# Mutating a minibinder against subunit D of 1,2-phenylacetyl-CoA epoxidase

The target was subunit D of a bacterial 1,2-phenylacetyl-CoA epoxidase, and the binder was an 80-residue helical miniprotein.

Target sequence: MSDAPTTNERLESVWRALATVSDPEIPPLSVVDLGVIPDVFMDGRTVVVQMTPTFAGCPALDVMRKNIAEAVGLAGFDEVRVDVVYDPPWTSDRISEAGRGKLKAFGLAPPGKNCGGGRVTMESLSQAACPFCDSRDTTMESMFGPTLCRAIHYCNACRQSFEQFKPV

Starting binder: SKRERIRRLFYRRIKDYMRFMEAMGKLSPVDYEFMDLADEYMETGDREIYDELYELLEENRDEFGEYMYLQFSRFLEFNR

The predicted pose of the binder on its target:
Amino acid sequence: MSDAPTTNERLESVWRALATVSDPEIPPLSVVDLGVIPDVFMDGRTVVVQMTPTFAGCPALDVMRKNIAEAVGLAGFDEVRVDVVYDPPWTSDRISEAGRGKLKAFGLAPPGKNCGGGRVTMESLSQAACPFCDSRDTTMESMFGPTLCRAIHYCNACRQSFEQFKPV
Amino acid sequence: SKRERIRRLFYRRIKDYMRFMEAMGKLSPVDYEFMDLADEYMETGDREIYDELYELLEENRDEFGEYMYLQFSRFLEFNR
Repeated sequence: MSDAPTTNERLESVWRALATVSDPEIPPLSVVDLGVIPDVFMDGRTVVVQMTPTFAGCPALDVMRKNIAEAVGLAGFDEVRVDVVYDPPWTSDRISEAGRGKLKAFGLAPPGKNCGGGRVTMESLSQAACPFCDSRDTTMESMFGPTLCRAIHYCNACRQSFEQFKPV
Repeated sequence: SKRERIRRLFYRRIKDYMRFMEAMGKLSPVDYEFMDLADEYMETGDREIYDELYELLEENRDEFGEYMYLQFSRFLEFNR
């Protein structure tokens, strides 16, 4: 009988389940790495997972919510609620250092830091560091791709184009 | 040229995504079929193969996972 999990042990189990839920566009990057989970708590028997969308109208939001509920349910929690919260808004500074490493290893330049004021500047979009050679001698080739989250750059040092996760 | 660099970028990206998803065991036969046609399109520039790629993606939407569907869609957009 003394082997029943504590609240803290249950919440740790929920966080481990969340670490298996990937960004729909960036498979190695979890929702935990992305920093979109500001809080997890118990409300009676219900696990409440709070989630902050990366931008309004994000088409991946419903996919992430579904995958979160499924992963937590598979971890043994019968009652799961995923609440979308908007305050404080998500910024790309919330991406963990582990997440930044995963982005770079996947060939995506991580977003520049210092977006903590919620402002994206042209300076923060320019001269992204090449994920392959770390050179900052880069130019932006396109601010837009099929998704709103990426910019396309060219590295003048190693002569490759690369994608950047845009700072927000 | 810039256009050719961007075309090559998205061709490399779908290969990178395929490799990652294959290691996770999350690919289906349609993913490999798409990639084979994409390889041929990149070698030949044949617009009929582009049309086949488009039809494969749209007619088999439910057989593609979200990760590969998005990347294959991006490949087609930037290789039009």

The site on the target comprised a proline-rich loop from S22 to P28, helical F106 and the residues just after it, a loop around P146, and strands bearing E141, R150, I152, Y154 and Q160 through E163. The binder met it with helix 1, helix 4 and the loop residue Y67.

All structures here were computer models, and every binding outcome was predicted from them rather than measured. Each trial mutated the working design, the best so far, and was compared with it.

## Trial 1: R to K at position 74

The binder's R74, on helix 4, lay against the target's P146. With lysine there, the design came out behind in the prediction and was dropped. It had no reliable docked position. Lysine kept the charge, so arginine's longer reach or flat guanidinium group probably mattered.

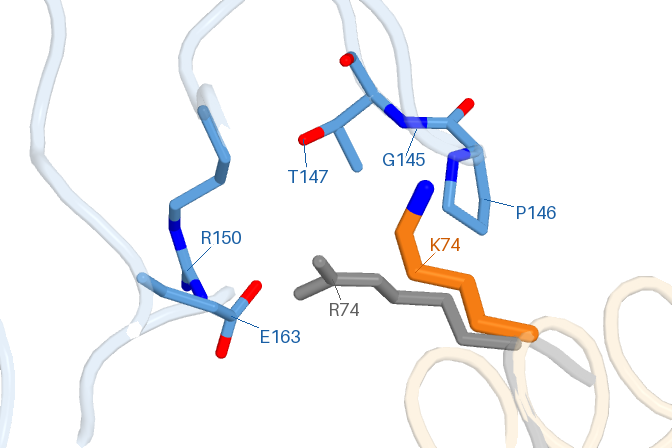
R to K at position 74, overlaid on the earlier pose near the target's P146, R150 and E163, with the old side chain gray, the new one orange and target residues blue. Each close-up shows one of several predicted models, with close polar atoms joined by dashes; only those that persist from model to model count as bonds in the text.

## Trial 2: R to L at position 5, D to P at position 16

On helix 1, R5 formed a salt bridge with the target's E141 and rested on its Y154, while D16 only grazed its F106. The double mutant fell far behind in the prediction, with no dependable pose. Leucine cannot form the salt bridge, and proline tends to break a helix, so either could have been responsible.

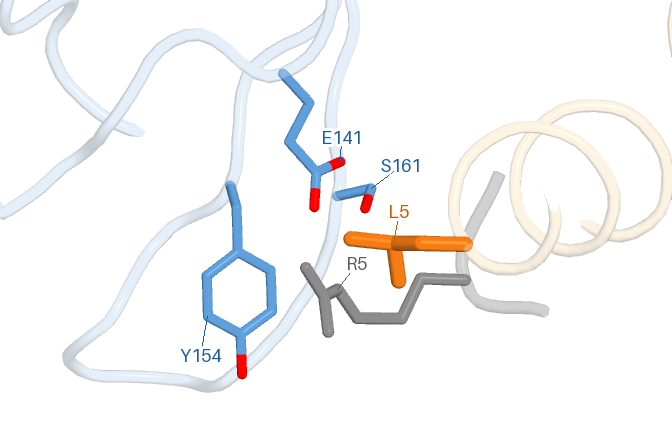
R to L at position 5, overlaid on the earlier pose beside the target's E141, Y154 and S161.

## Trial 3: M to R at position 21

M21, further along helix 1, touched the target's P27. The prediction put the arginine variant behind, and its placement was uncertain. A charged group may have been poorly suited to the nonpolar proline ring.

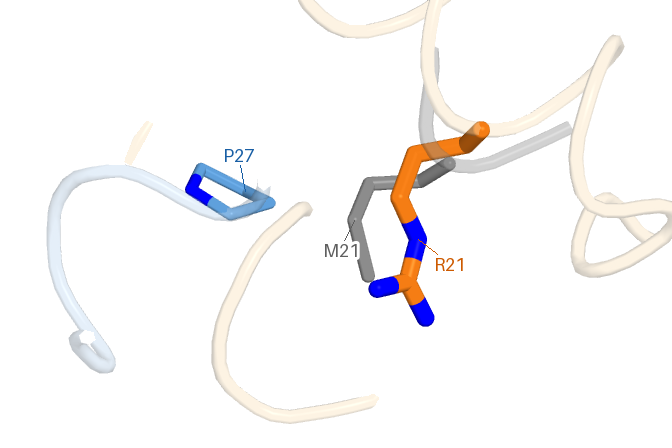
M to R at position 21, with the target's P27.

## Trial 4: D to T at position 16, Y to F at position 41, L to K at position 70

D16 had its marginal contact with the target's F106, Y41 on helix 2 made no consistent contact, and L70 on helix 4 leaned on the target's E25. This combination came out far ahead in the prediction and became the working design.

K70 still lay along E25 and added a salt bridge to it, T16 packed against F106, and F41 stayed clear of the target. Elsewhere, L9 reached the target's E163, L9 and F10 lost its I152, and R13 lost a hydrogen bond to its F106 backbone. Lysine plausibly suited a glutamate better than leucine had, and threonine an aromatic ring better than aspartate, but the mutations' contributions could not be separated.

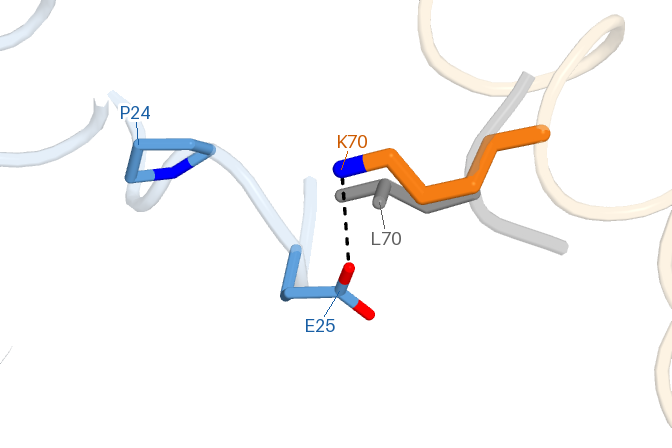
L to K at position 70, with the target's P24 and E25.

## Trial 5: R to M at position 5, L to D at position 9, R to V at position 12

These helix 1 residues faced the target's strands. R5 held E141 and Y154, L9 covered S161, F162 and E163, and R12 touched F132 and hydrogen-bonded to Q160 and the S161 backbone. Replacing them left the design far behind in the prediction, without a trustworthy pose. Likely causes included the loss of both arginines' polar bonds and the arrival of an aspartate near the target's acidic E163.

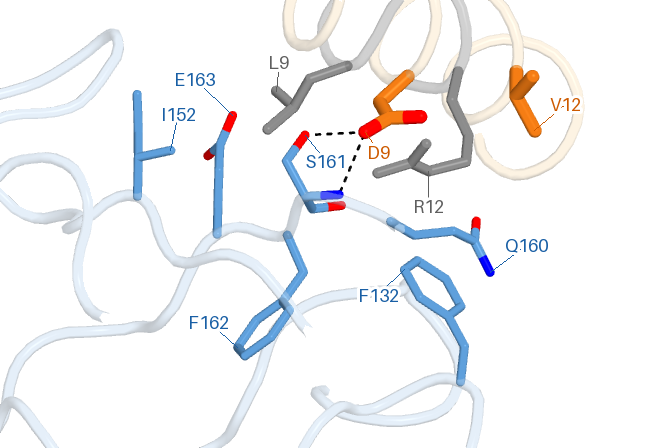
L to D at position 9 and R to V at position 12, with the target's F132, I152 and Q160 through E163.

## Trial 6: S to G at position 1

The binder's N-terminal serine had no lasting contact with the target. Glycine came out behind in the prediction and was not kept. It made no lasting contact either, so the interface offered no explanation.

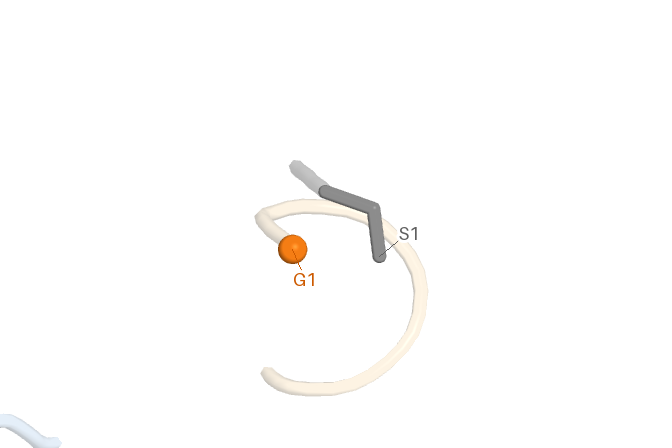
S to G at position 1, with no target residue close enough to draw.

## Trial 7: G to A at position 65

G65 sat in a binder loop, off the interface. Alanine came out about level in the prediction, and the working design stayed as it was. A65 also remained off the interface. L9 and F10 picked up the target's I152, and F20 its P27, but these contacts brought no evident advantage.

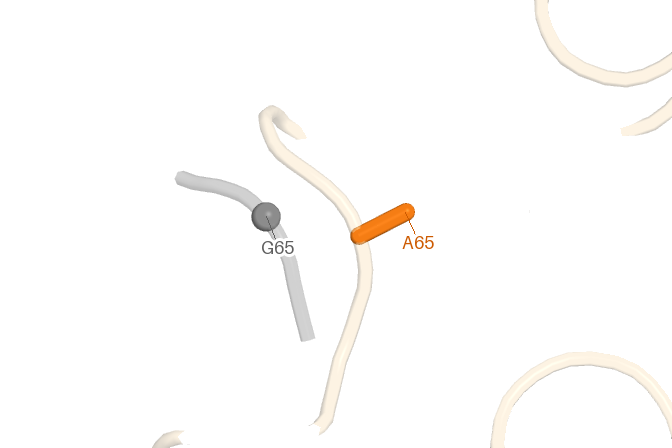
G to A at position 65, with no target residue within drawing range.

## Trial 8: R to D at position 19

R19, on helix 1, just brushed the target's A105. Reversing its charge moved the design ahead in the prediction, and D19 was carried forward.

The aspartate made no steady contact itself, but F10 regained the target's I152, and R13 hydrogen-bonded to the target backbone at F106 and G107. The effect was presumably indirect, perhaps because less positive charge on this very basic helix helped it settle.

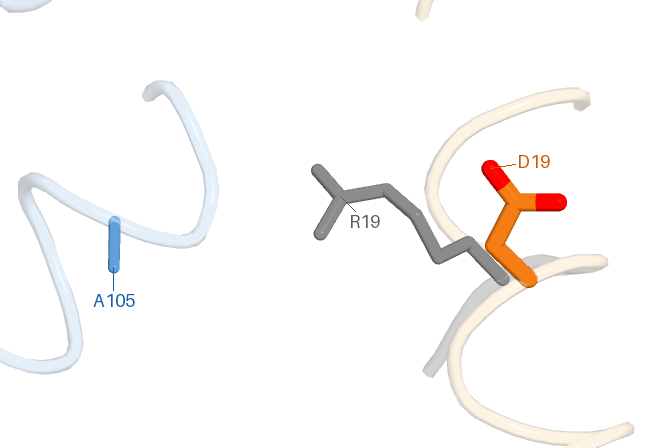
R to D at position 19, with the target's A105.

## Trial 9: F to Y at position 20, Y to F at position 67, K to V at position 70

F20 lay against the target's P27, P28 and F106. Y67 hydrogen-bonded to the target's D23 backbone and covered P24, E25 and P27, while K70 paired with E25. In the prediction, the triple mutant came out far behind and found no convincing pose. It added a hydroxyl at a nonpolar patch, removed one that probably bonded to the loop, and gave up a salt bridge. Any of these could have hurt.

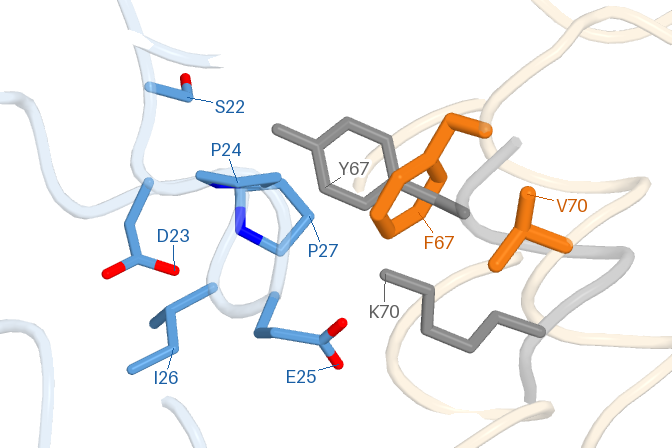
Y to F at position 67 and K to V at position 70, along the target's S22 to P27 loop.

## Trial 10: R to H at position 5, R to V at position 13, F to M at position 20

R5 paired with the target's E141, and F20 covered the proline and F106 patch. R13 bonded to the target backbone at F106 and G107, touched L108 and formed a salt bridge with E163, though it sat near the target's like-charged R150. The prediction placed this variant far behind, and its docking was unresolved. Losing two salt bridges and an aromatic ring together probably outweighed any relief of charge repulsion.

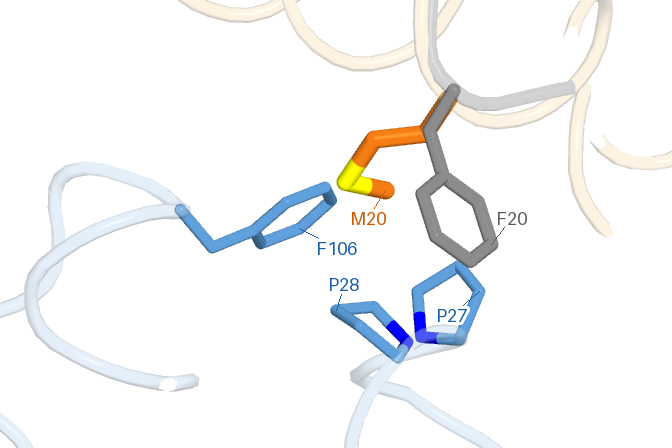
F to M at position 20, overlaid on the earlier pose with the target's P27, P28 and F106.

## Trial 11: Y to L at position 17, R to F at position 74

Y17, on helix 1, hydrogen-bonded to the target's E25 backbone and packed against P27 and F106. R74, still on the target's P146, by now also formed a salt bridge with E25. The pair came out far behind in the prediction, with no settled pose. Both replacements were nonpolar, so losing two polar links to E25 was a plausible cause.

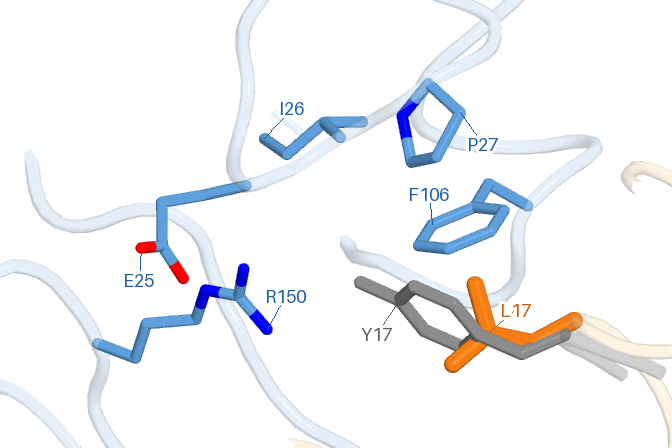
Y to L at position 17, with the target's E25, P27, F106 and R150.

## Trial 12: R to K at position 5, Y to F at position 17, R to D at position 74

R5 engaged the target's E141 and Y154, Y17 its E25 backbone, P27 and F106, and R74 its E25 and P146. This variant finished far behind in the prediction and could not be placed reliably. Phenylalanine lacked tyrosine's hydroxyl, and aspartate may have repelled E25. With those changes alongside, the conservative lysine could not be judged on its own.

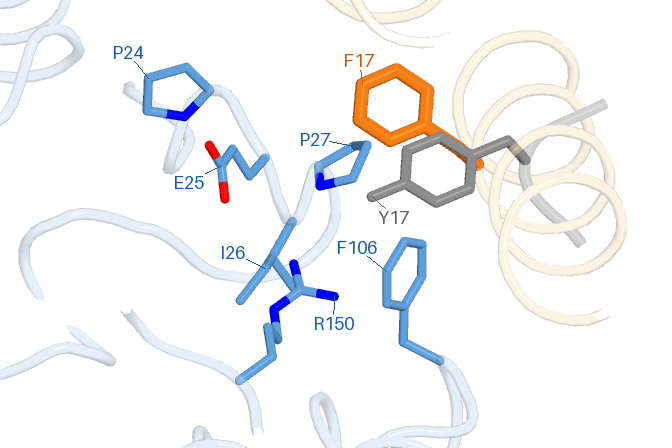
Y to F at position 17, with the target's P24 through P27, F106 and R150.

## Trial 13: K to Y at position 15, G to A at position 65

Neither K15, on helix 1, nor the loop residue G65 touched the target consistently. Together, the mutations came out ahead in the prediction, and both entered the working design.

The new side chains also stayed off the target. Contacts formed between I6 and the target's I152, F10 and its E163, and R12 and its Q160, while R13 lost the target's G107 and M21 its P27. Alanine alone had been neutral in an earlier background, which pointed tentatively to Y15 or the combination, perhaps through a shift in how helix 1 sat.

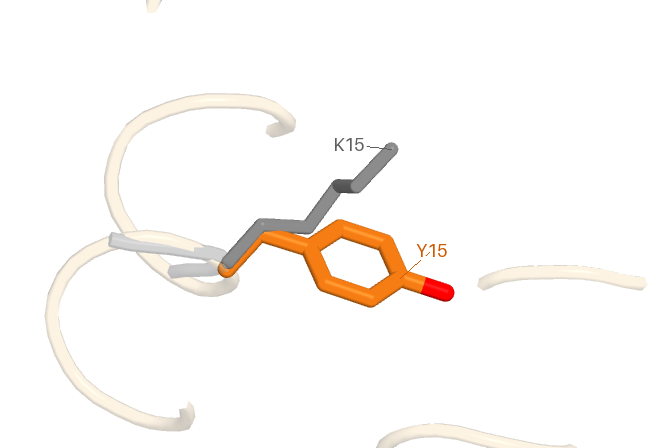
K to Y at position 15, with no target residue near enough to show.

## Trial 14: K to R at position 2, R to Y at position 5, Y to M at position 67

K2 lay against the target's E141 and bonded to its backbone, next to R5 on E141 and Y154. Y67 held the target's D23 backbone and covered P24, E25 and P27. These mutations sent the design far behind in the prediction, and no clear pose emerged. Losing the R5 salt bridge and the Y67 ring may have loosened two separate anchors at once.

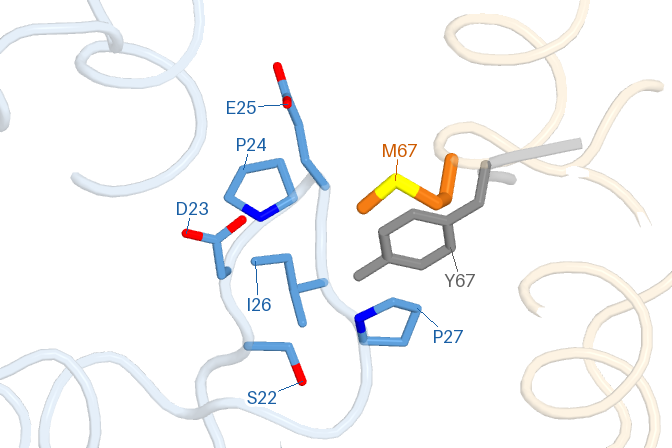
Y to M at position 67, beside the target's S22 to P27 loop.

## Trial 15: F to Q at position 10, R to D at position 74, F to R at position 78

F10 on helix 1 and R74 and F78 on helix 4 all touched the target's P146. F10 also reached I152 and E163, and R74 paired with E25 while lying near the target's R150. The variant came out far behind in the prediction.

Q10 and D74 made no stable contacts, and R78 only skimmed P146. R13 gained contact with P146 and approached R150, but lost the target's F106 backbone and L108, and R12 no longer packed on its Q160. Stripping the nonpolar cover from P146 and removing a salt bridge probably both contributed.

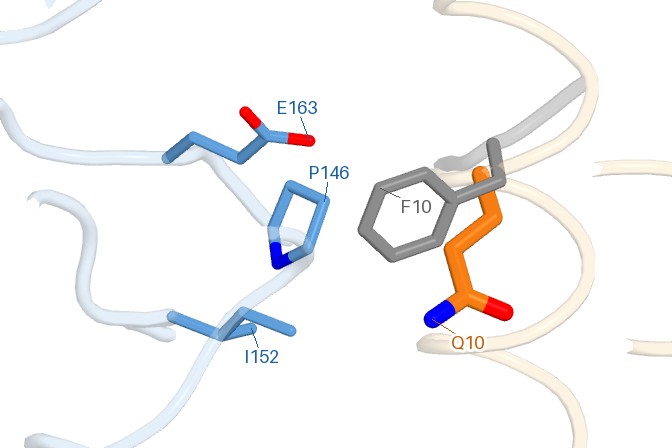
F to Q at position 10, with the target's P146, I152 and E163.

## Trial 16: F to T at position 20

F20 spanned the target's P27, P28 and F106. Threonine came out behind in the prediction and was not adopted.

T20 kept P27 and F106 but missed P28. F10 lost the target's I152 and E163, and R13 lost its bond to F106 and drew near the like-charged R150. New contacts from L9 to the target's E163 and from Y17 to its R150 did not compensate. The smaller side chain probably filled the patch less well and let helix 1 shift.

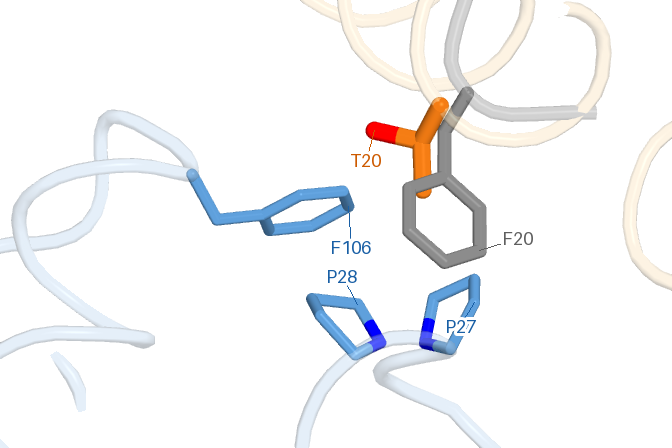
F to T at position 20, with the target's P27, P28 and F106.

## The final design

The best design was the one from trial 13, which came out far ahead of the start in the prediction and had a confidently modelled interface. It carried K to Y at position 15, D to T at position 16, R to D at position 19, Y to F at position 41, G to A at position 65 and L to K at position 70.

Final binder: SKRERIRRLFYRRIYTYMDFMEAMGKLSPVDYEFMDLADEFMETGDREIYDELYELLEENRDEFAEYMYKQFSRFLEFNR

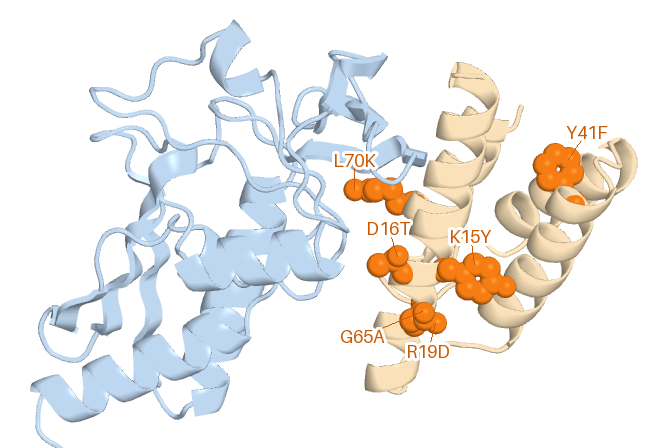
The final complex, with the target pale blue, the binder pale orange and side chains that differ from the start shown as orange spheres.

## What this target wants from a binder

The predictions favored long, basic side chains facing the target's glutamates: binder R5 at E141, R13 at E163, and K70 and R74 at E25. At position 74, even lysine fell short. They also favored hydrogen bonds to the target's backbone, made by K2, R12, R13, Y17 and Y67.

The target's nonpolar patches suited aromatic and aliphatic partners. Binder F20, Y17 and T16 covered the area around the target's P27 and F106, Y67 lay along its P24 loop, F10 and F78 met its P146, and I6, L9 and F10 gathered on its I152. Most of these positions were changed only in groups, if at all, so their individual importance remained an inference.

The predictions argued against shrinking F20, putting arginine at position 21, placing acids opposite the target's glutamates and introducing proline into helix 1. Positions with little or no target contact still deserved attention, since D19 and the pairing of Y15 with A65 improved the predicted binding, while glycine at position 1 worsened it.